The starting design is a nanobody modelled against a Cro/C1-type helix-turn-helix domain protein from an unclassified Caudoviricetes virus. Structures and binding effects alike come from computer modelling, not from measurement.

Target: MKSNKMNIPVSINVCCAKHGKSKKEFAEFLGIKSQTLSNWLGGRTKPNIFQLEMMAAFFEMTIDEFIKIGA

Starting nanobody: QVQLQESGGGSVQAGGSLKLSCAASGRTISDFILGWFRQAPGQDREFVATIRPNGKTYYADSVKGRFTISRDNAKNTGYLQMNSLKPEDTAVYYCAAQERENEDYGYFESYWGQGTQVTVSS

Predicted structure:
Amino acid sequence: MKSNKMNIPVSINVCCAKHGKSKKEFAEFLGIKSQTLSNWLGGRTKPNIFQLEMMAAFFEMTIDEFIKIGA
Amino acid sequence: QVQLQESGGGSVQAGGSLKLSCAASGRTISDFILGWFRQAPGQDREFVATIRPNGKTYYADSVKGRFTISRDNAKNTGYLQMNSLKPEDTAVYYCAAQERENEDYGYFESYWGQGTQVTVSS
């Protein structure tokens, strides 16, 4: 049975692919460096709530919808 | 530590205008990313607008062309000019700010105001 826990790296990768957005465009919108994105994708650090809101905004969805994609 | 306080909310008829302010204290926020978000009753919080330290702006499609985000660094204050208001713009509006990323650490501090009510009557 799959957990409802969030998996932000998966949400990012799936949404970038589905919306035809590069990781560069994504990082630029969030105002982050490429290393920060790499750290999120590798699970070394976690985004804060402001950043999650901005990710959802970039993909034109709610924060709940964004999180569920990687769940 | 940064404190954010919104003001300028209130009631207005459809087609009217309001200007929200987000005053910051504690630290200068000129190099922060500023954002406005809103939450209507029973809805998730949604993005409205953001402005980067370099002045670049982004808007939700629902407000593009009607709302303008700006900042006055001398006053340590951000603004949201809301024109051509519609009943669906009714919400609590939140100001948020995030420190620009430190090159070597990846740590971000972010701050949120308590919100200000905007009500647009038809």

Numbering runs sequentially along each chain, with no antibody scheme. The binder gathers Ile33, Phe37, Ala96, Gln98, Ser110 and Trp112 around the target's helical Phe50. Its framework Arg45 forms a salt bridge with target Glu53, CDR2 meets target Phe29, and CDR3 reaches across to target Lys33 and Thr36.

Each mutant carries swaps in the binder and is compared with the template, the best design so far.

## Mutant 1

What does Arg52→Lys + Gln98→Arg + Ser110→Asn do?

Prediction: binding is much weaker. In the template, Gln98 hydrogen-bonds to target Asn48 and Gln51, and Arg52 to the backbone of target Phe29. A long, charged arginine may fit poorly at 98, but the mutant has no reliable pose to show this.

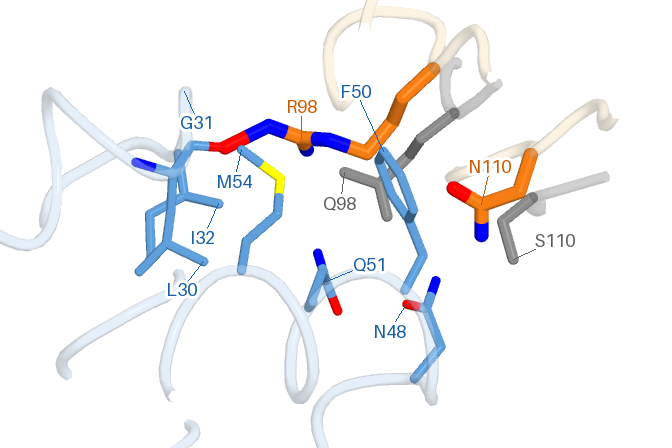
Gln98→Arg and Ser110→Asn near target Asn48, Phe50 and Gln51, with old side chains gray, new ones orange and target residues blue. Throughout, dashed lines are the polar contacts of just the one model drawn; the text follows the consensus of the predictions, so the two can differ.

## Mutant 2

How does Arg52→Tyr + Tyr58→Phe + Ala96→Gly fare?

Prediction: the mutant binds more weakly. Both new rings lie against target Phe29, and Tyr52 keeps the backbone hydrogen bond there. Gly96, however, almost loses touch with target Phe50, so the missing methyl group is a plausible cost.

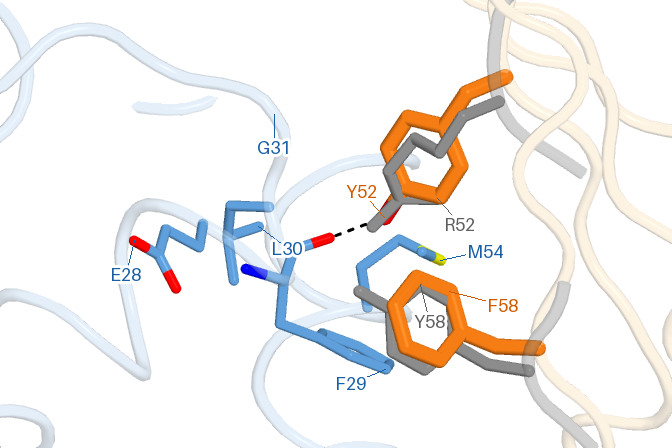
Arg52→Tyr and Tyr58→Phe near target Glu28 and Phe29.

## Mutant 3

What follows from Gln98→Leu + Glu101→Asp + Ser110→Asp?

Prediction: binding is stronger, and this becomes the template. Ser110 simply rested against target Phe50, whereas Asp110 also meets Asn48 and hydrogen-bonds to the backbone of Ile49 and Phe50. A carboxylate suits the exposed NH groups at the start of a helix.

That may outweigh the losses: Leu98 keeps its packing but gives up glutamine's hydrogen bonds, and Asp101 lets go of target Lys33 and Thr36. Elsewhere, binder Arg52 gains a bond to the backbone of target Glu28.

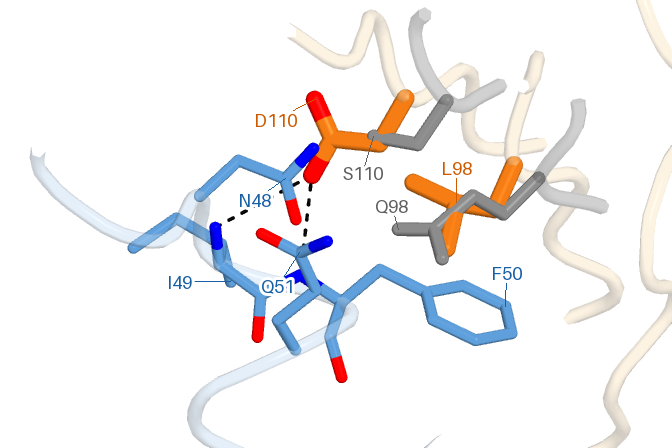
Gln98→Leu and Ser110→Asp beside target Asn48, Ile49, Phe50 and Gln51.

## Mutant 4

What is the effect of Gly35→Met + Ala97→Pro + Glu109→Leu?

Prediction: much weaker binding, with no dependable pose. Binder Gly35 and Ala97 only graze target Phe50, and Glu109 grazes Asn48. Methionine may crowd the site, or proline may distort the base of CDR3.

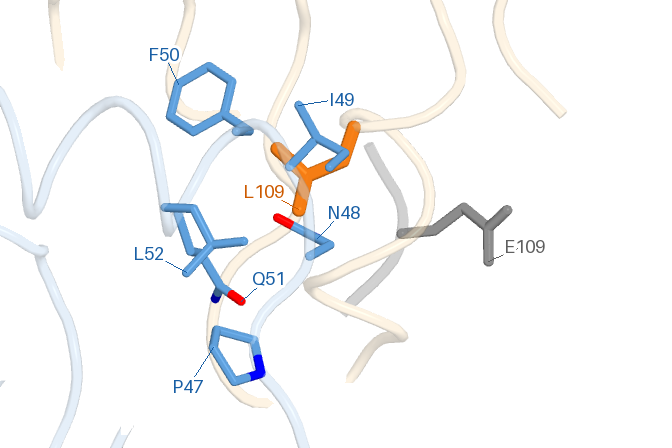
Glu109→Leu, laid onto the template's pose, near target Asn48 and Phe50.

## Mutant 5

Where does Arg52→Gln + Asp101→Ser lead?

Prediction: binding grows stronger, and both swaps are carried forward. Gln52 keeps arginine's hydrogen bonds to the backbone of target Glu28 and Phe29, while position 101 still has no lasting contact.

The gain may be indirect. Binder Ile33 and Arg100 now engage target Gly31, and Glu103 bonds to the backbone of target Lys33, although Asp110 loses its bond to target Ile49.

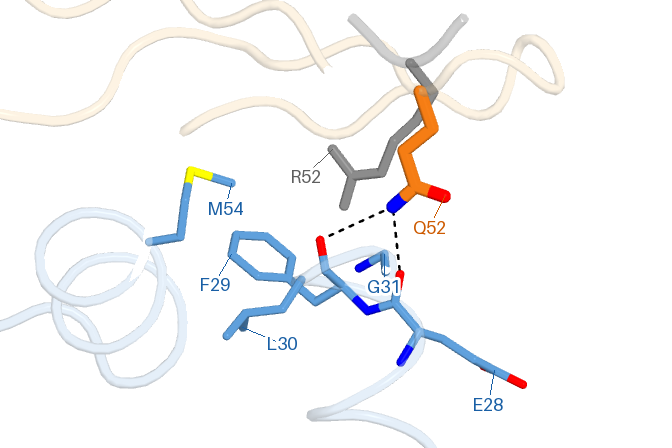
Arg52→Gln beside target Glu28 and Phe29.

## Mutant 6

What happens with Ile33→Thr + Asp104→Arg + Phe108→Leu?

Prediction: binding weakens. Arg104 gives up aspartate's salt bridge with target Lys33, putting a positive charge where a negative one was paired. Thr33 loses target Gly31, and Leu108 loses target Thr36. A new hydrogen bond from Leu108's backbone to target Asn48 apparently does not compensate.

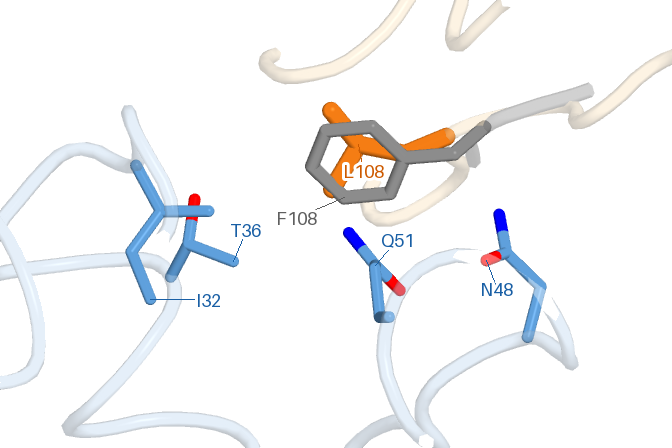
Phe108→Leu near target Thr36, Asn48 and Gln51.

## Mutant 7

How does the template respond to Phe108→Ser + Asp110→Phe?

Prediction: it binds far more weakly, and the pose becomes uncertain. Serine removes the ring that lay against target Thr36 and Gln51. Phenylalanine's side chain cannot reproduce Asp110's hydrogen bond to the backbone of target Phe50.

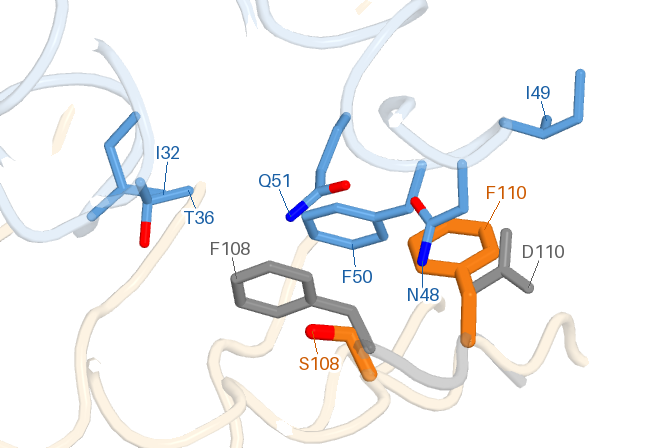
Asp110→Phe and Phe108→Ser, laid onto the template's pose, near target Thr36, Asn48 and Phe50.

## Mutant 8

What comes of Leu98→Tyr + Arg100→Gln + Glu103→Thr?

Prediction: binding is far weaker. Tyr98 adds a hydrogen bond to the backbone of target Leu30, and Gln100 keeps the one to Gly31. But the shorter Thr103 loses glutamate's bonds to target Lys33 and Thr36. Binder Ile33 also leaves target Phe50, and Asp104 loses its salt bridge, suggesting a wider loosening.

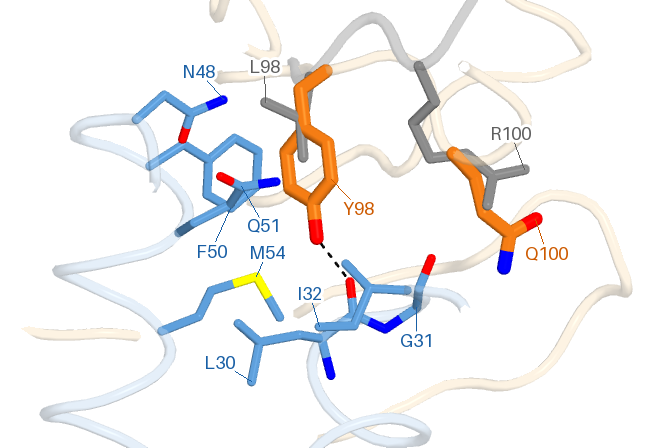
Leu98→Tyr and Arg100→Gln near target Leu30, Gly31 and Phe50.

## Mutant 9

What does Leu34→Val + Tyr58→Glu + Glu103→Gln change?

Prediction: binding is much weaker, in a different pose. Glu58 trades tyrosine's packing on target Phe29 for Val14, Ile69 and a salt bridge with Lys18. Gln103 leaves target Lys33 and Thr36 and only brushes Arg44, while Val34 has no stable contact. Losing the ring at 58 may help unseat the binder.

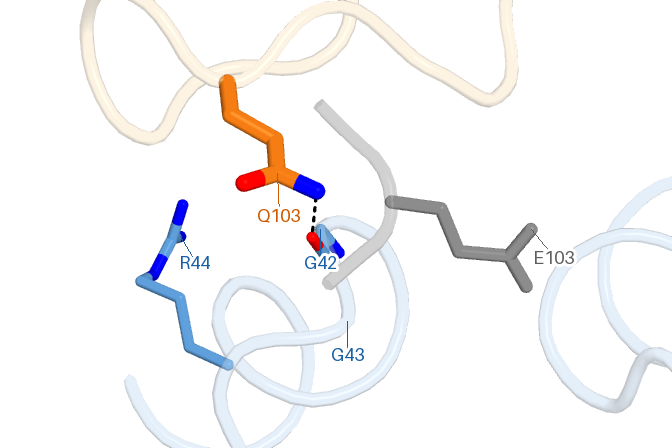
Glu103→Gln near target Gly43 and Arg44, with the old binder laid onto the new pose.

## Mutant 10

How does Leu98→Tyr + Glu103→Asp + Asp110→Ser turn out?

Prediction: the mutant binds far more weakly, and its pose shifts. Ser110 still touches target Phe50 but lacks aspartate's backbone bond. Tyr98 loses target Gln51, and Asp103 loses target Lys33. Binder Lys56 finds a salt bridge with target Glu28, yet Ile33 and Thr50 come away from the target, which probably costs more.

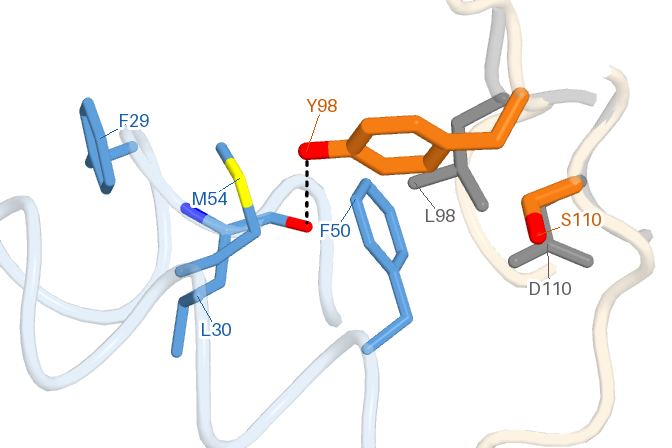
Leu98→Tyr and Asp110→Ser near target Phe50 and Met54, with the old binder laid onto the new pose.

## Mutant 11

What results from Ala96→Val + Phe108→Thr?

Prediction: much weaker binding, with a displaced pose. Val96 still meets target Phe50, but Thr108 loses the ring's packing on target Thr36 and Gln51. Binder Ile33 separates from target Phe50, and Phe47 from target Met54, perhaps because valine's extra bulk pushes the surfaces apart.

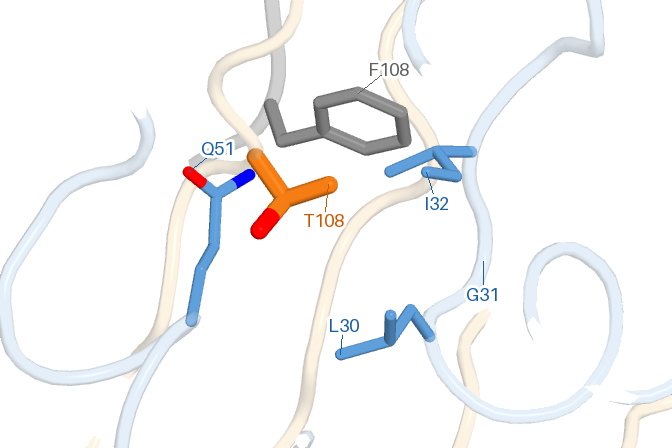
Phe108→Thr near target Gly31, Ile32 and Gln51, with the old binder laid onto the new pose.

## Mutant 12

What does Ala96→Leu + Glu109→Ser bring?

Prediction: binding becomes far weaker, and no trustworthy pose emerges. Binder Glu109 hardly touches target Asn48, while Ala96 sits directly against target Phe50. Crowding by leucine is therefore the likelier cause.

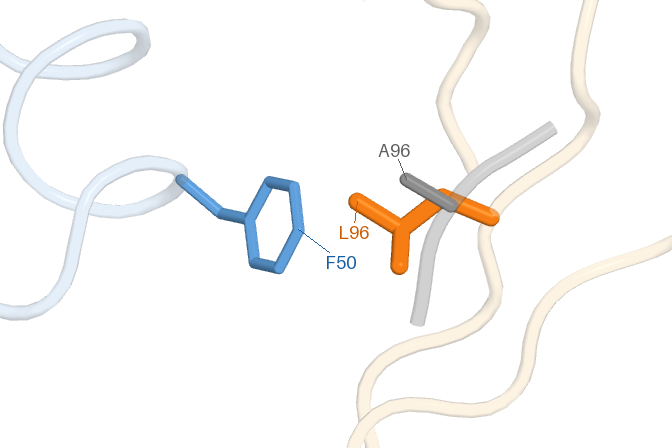
Ala96→Leu beside target Phe50.

## Mutant 13

How does Gly106→Leu + Asp110→Thr compare?

Prediction: it binds much more weakly, with no settled pose. Threonine lacks the carboxylate that Asp110 offers near the backbone of target Phe50. Binder Gly106 only skims target Thr45, but it may let CDR3 bend in a way that leucine resists.

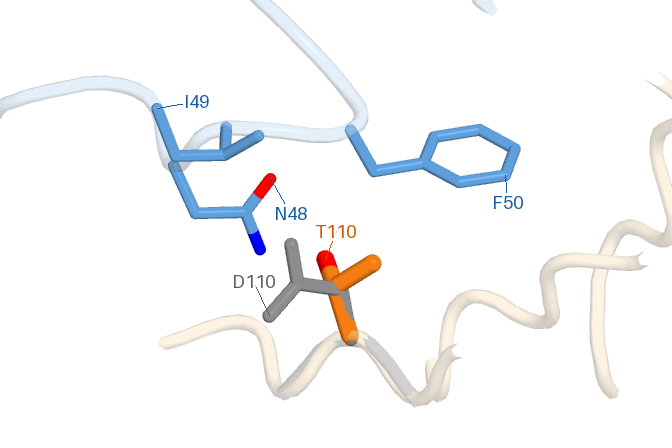
Asp110→Thr, laid onto the template's pose, near target Asn48, Ile49 and Phe50.

## Mutant 14

What happens with Leu98→Asn + Phe108→Asp?

Prediction: stronger binding, making this the new template. Asn98 keeps leucine's packing on target Phe50 and Gln51 and adds a hydrogen bond to Asn48. Asp108 trades ring packing for a hydrogen bond to target Gln51, and its backbone bonds to target Asn48. Short polar side chains seem well matched to these two target amides.

Further along CDR3, Glu103 releases target Lys33 and its hydrogen bond to Thr36. The backbone of Asp104 now bonds to target Asn39, and Tyr105 rests on target Asn39 and Arg44.

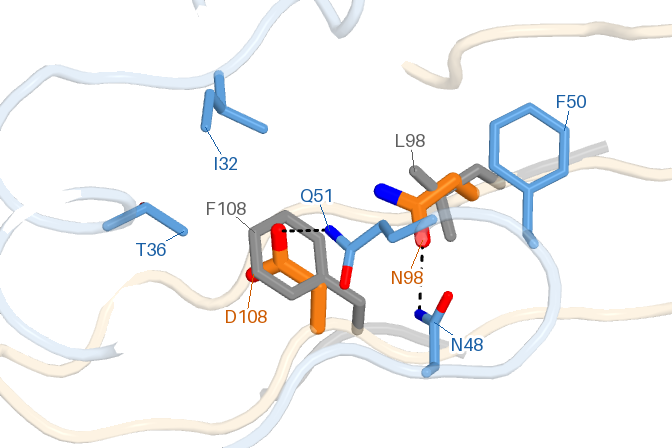
Leu98→Asn and Phe108→Asp near target Asn48, Phe50 and Gln51.

## Mutant 15

What is the result of Ala96→Trp + Tyr107→Phe?

Prediction: binding is far weaker, and the pose is unreliable. Phe107 retains the ring that lay against target Thr45 and Lys46, losing only a hydroxyl. Tryptophan at 96 is the more drastic change and probably finds no room beside target Phe50.

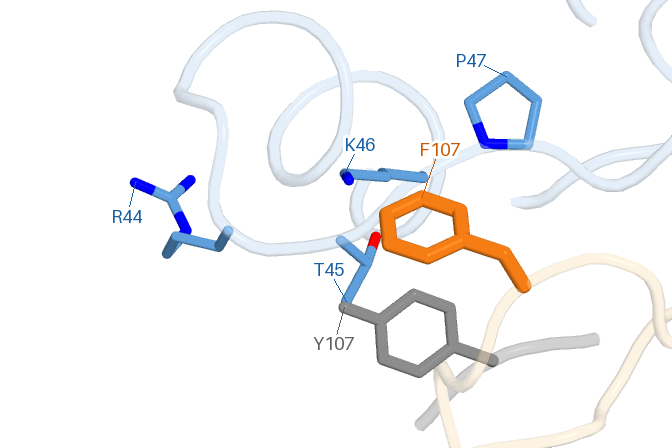
Tyr107→Phe, laid onto the template's pose, near target Thr45 and Lys46.

## Mutant 16

Where does Gly35→Lys + Gly106→Asn + Asp110→Ile lead?

Prediction: to much weaker binding, without a credible pose. Isoleucine's side chain cannot replace Asp110's hydrogen bonds to the backbone of target Ile49 and Phe50. Lys35 adds bulk and charge near target Phe50, and Asn106 removes a flexible glycine. Any of these could contribute.

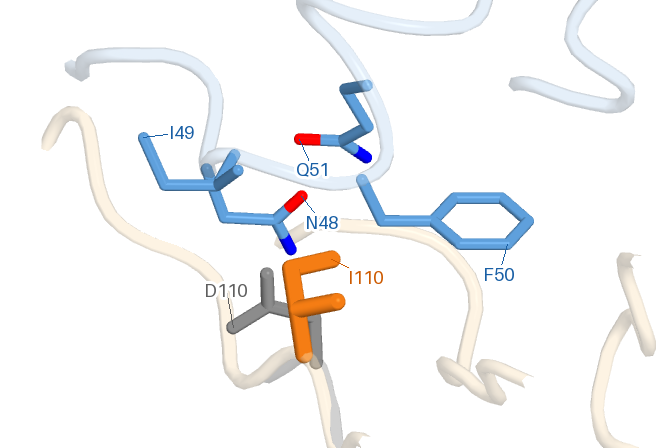
Asp110→Ile, laid onto the template's pose, near target Asn48, Ile49 and Phe50.

## Mutant 17

How does Ala96→Asn + Arg100→Lys fare?

Prediction: the mutant binds much more weakly and cannot be placed with confidence. Binder Arg100 only grazes target Gly31 and Lys33, and lysine preserves its charge. Suspicion falls on Asn96, which brings a larger, polar group to target Phe50.

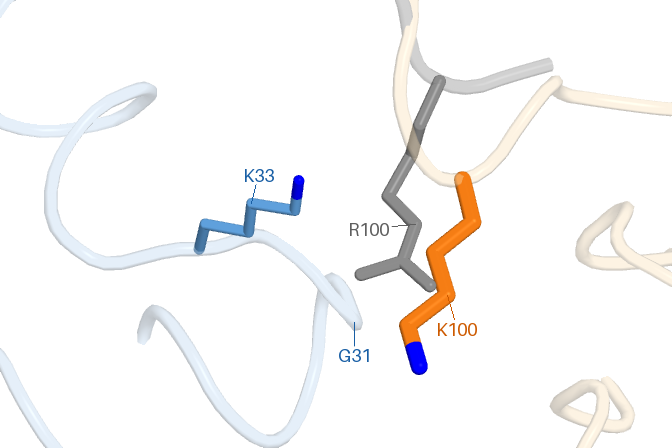
Arg100→Lys, laid onto the template's pose, near target Gly31 and Lys33.

## Mutant 18

What does Ala96→Thr + Asp104→Gln do?

Prediction: binding is again far weaker, with the pose in doubt. Binder Asp104 bonds to target Asn39 through its backbone, which glutamine could also do. The branched Thr96 may crowd target Phe50, though the lost charge at 104 could matter too.

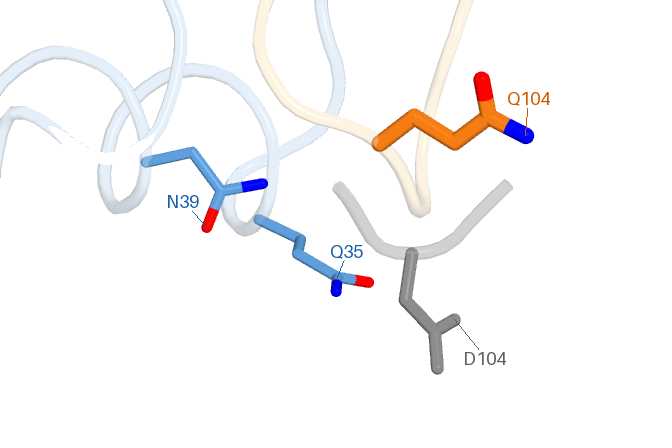
Asp104→Gln, laid onto the template's pose, near target Gln35 and Asn39.

## The overall best

Mutant 14 is the best design, with a confidently modelled interface and much stronger predicted binding than the start. It carries Arg52→Gln + Gln98→Asn + Glu101→Ser + Phe108→Asp + Ser110→Asp.

Final nanobody: QVQLQESGGGSVQAGGSLKLSCAASGRTISDFILGWFRQAPGQDREFVATIQPNGKTYYADSVKGRFTISRDNAKNTGYLQMNSLKPEDTAVYYCAANERSNEDYGYDEDYWGQGTQVTVSS

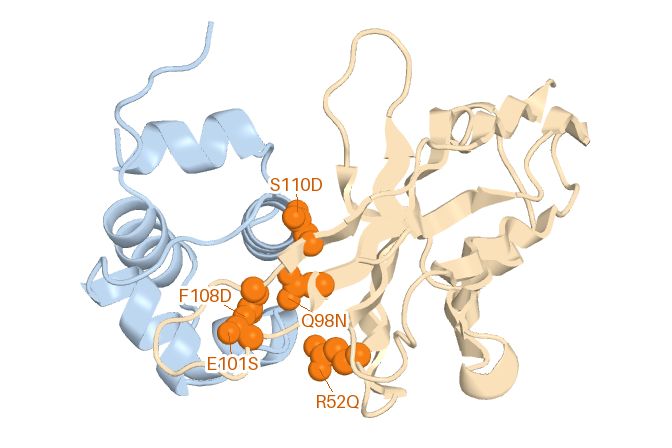
The final complex, with the target pale blue, the binder pale orange and side chains that differ from the start as orange spheres.

## What this target wants

No swap was tested alone, so these preferences are inferences. The predictions favor a snug, nonpolar pocket for target Phe50, lined by binder Ile33, Phe37, Ala96 and Trp112. Every mutant that replaced Ala96, even with glycine, had weaker predicted binding.

Around that pocket they favor short polar side chains: Asp110 for the backbone of target Ile49 and Phe50, and Asn98 with Asp108 for target Asn48 and Gln51. The best model also uses binder Gln52 and a ring at 58 at target Phe29, Phe47 against target Met54, and Arg45 opposite target Glu53.

The predictions argue against replacing binder Ala96 or Asp110, putting arginine or tyrosine at 98, or adding side chains at Gly35 and Gly106.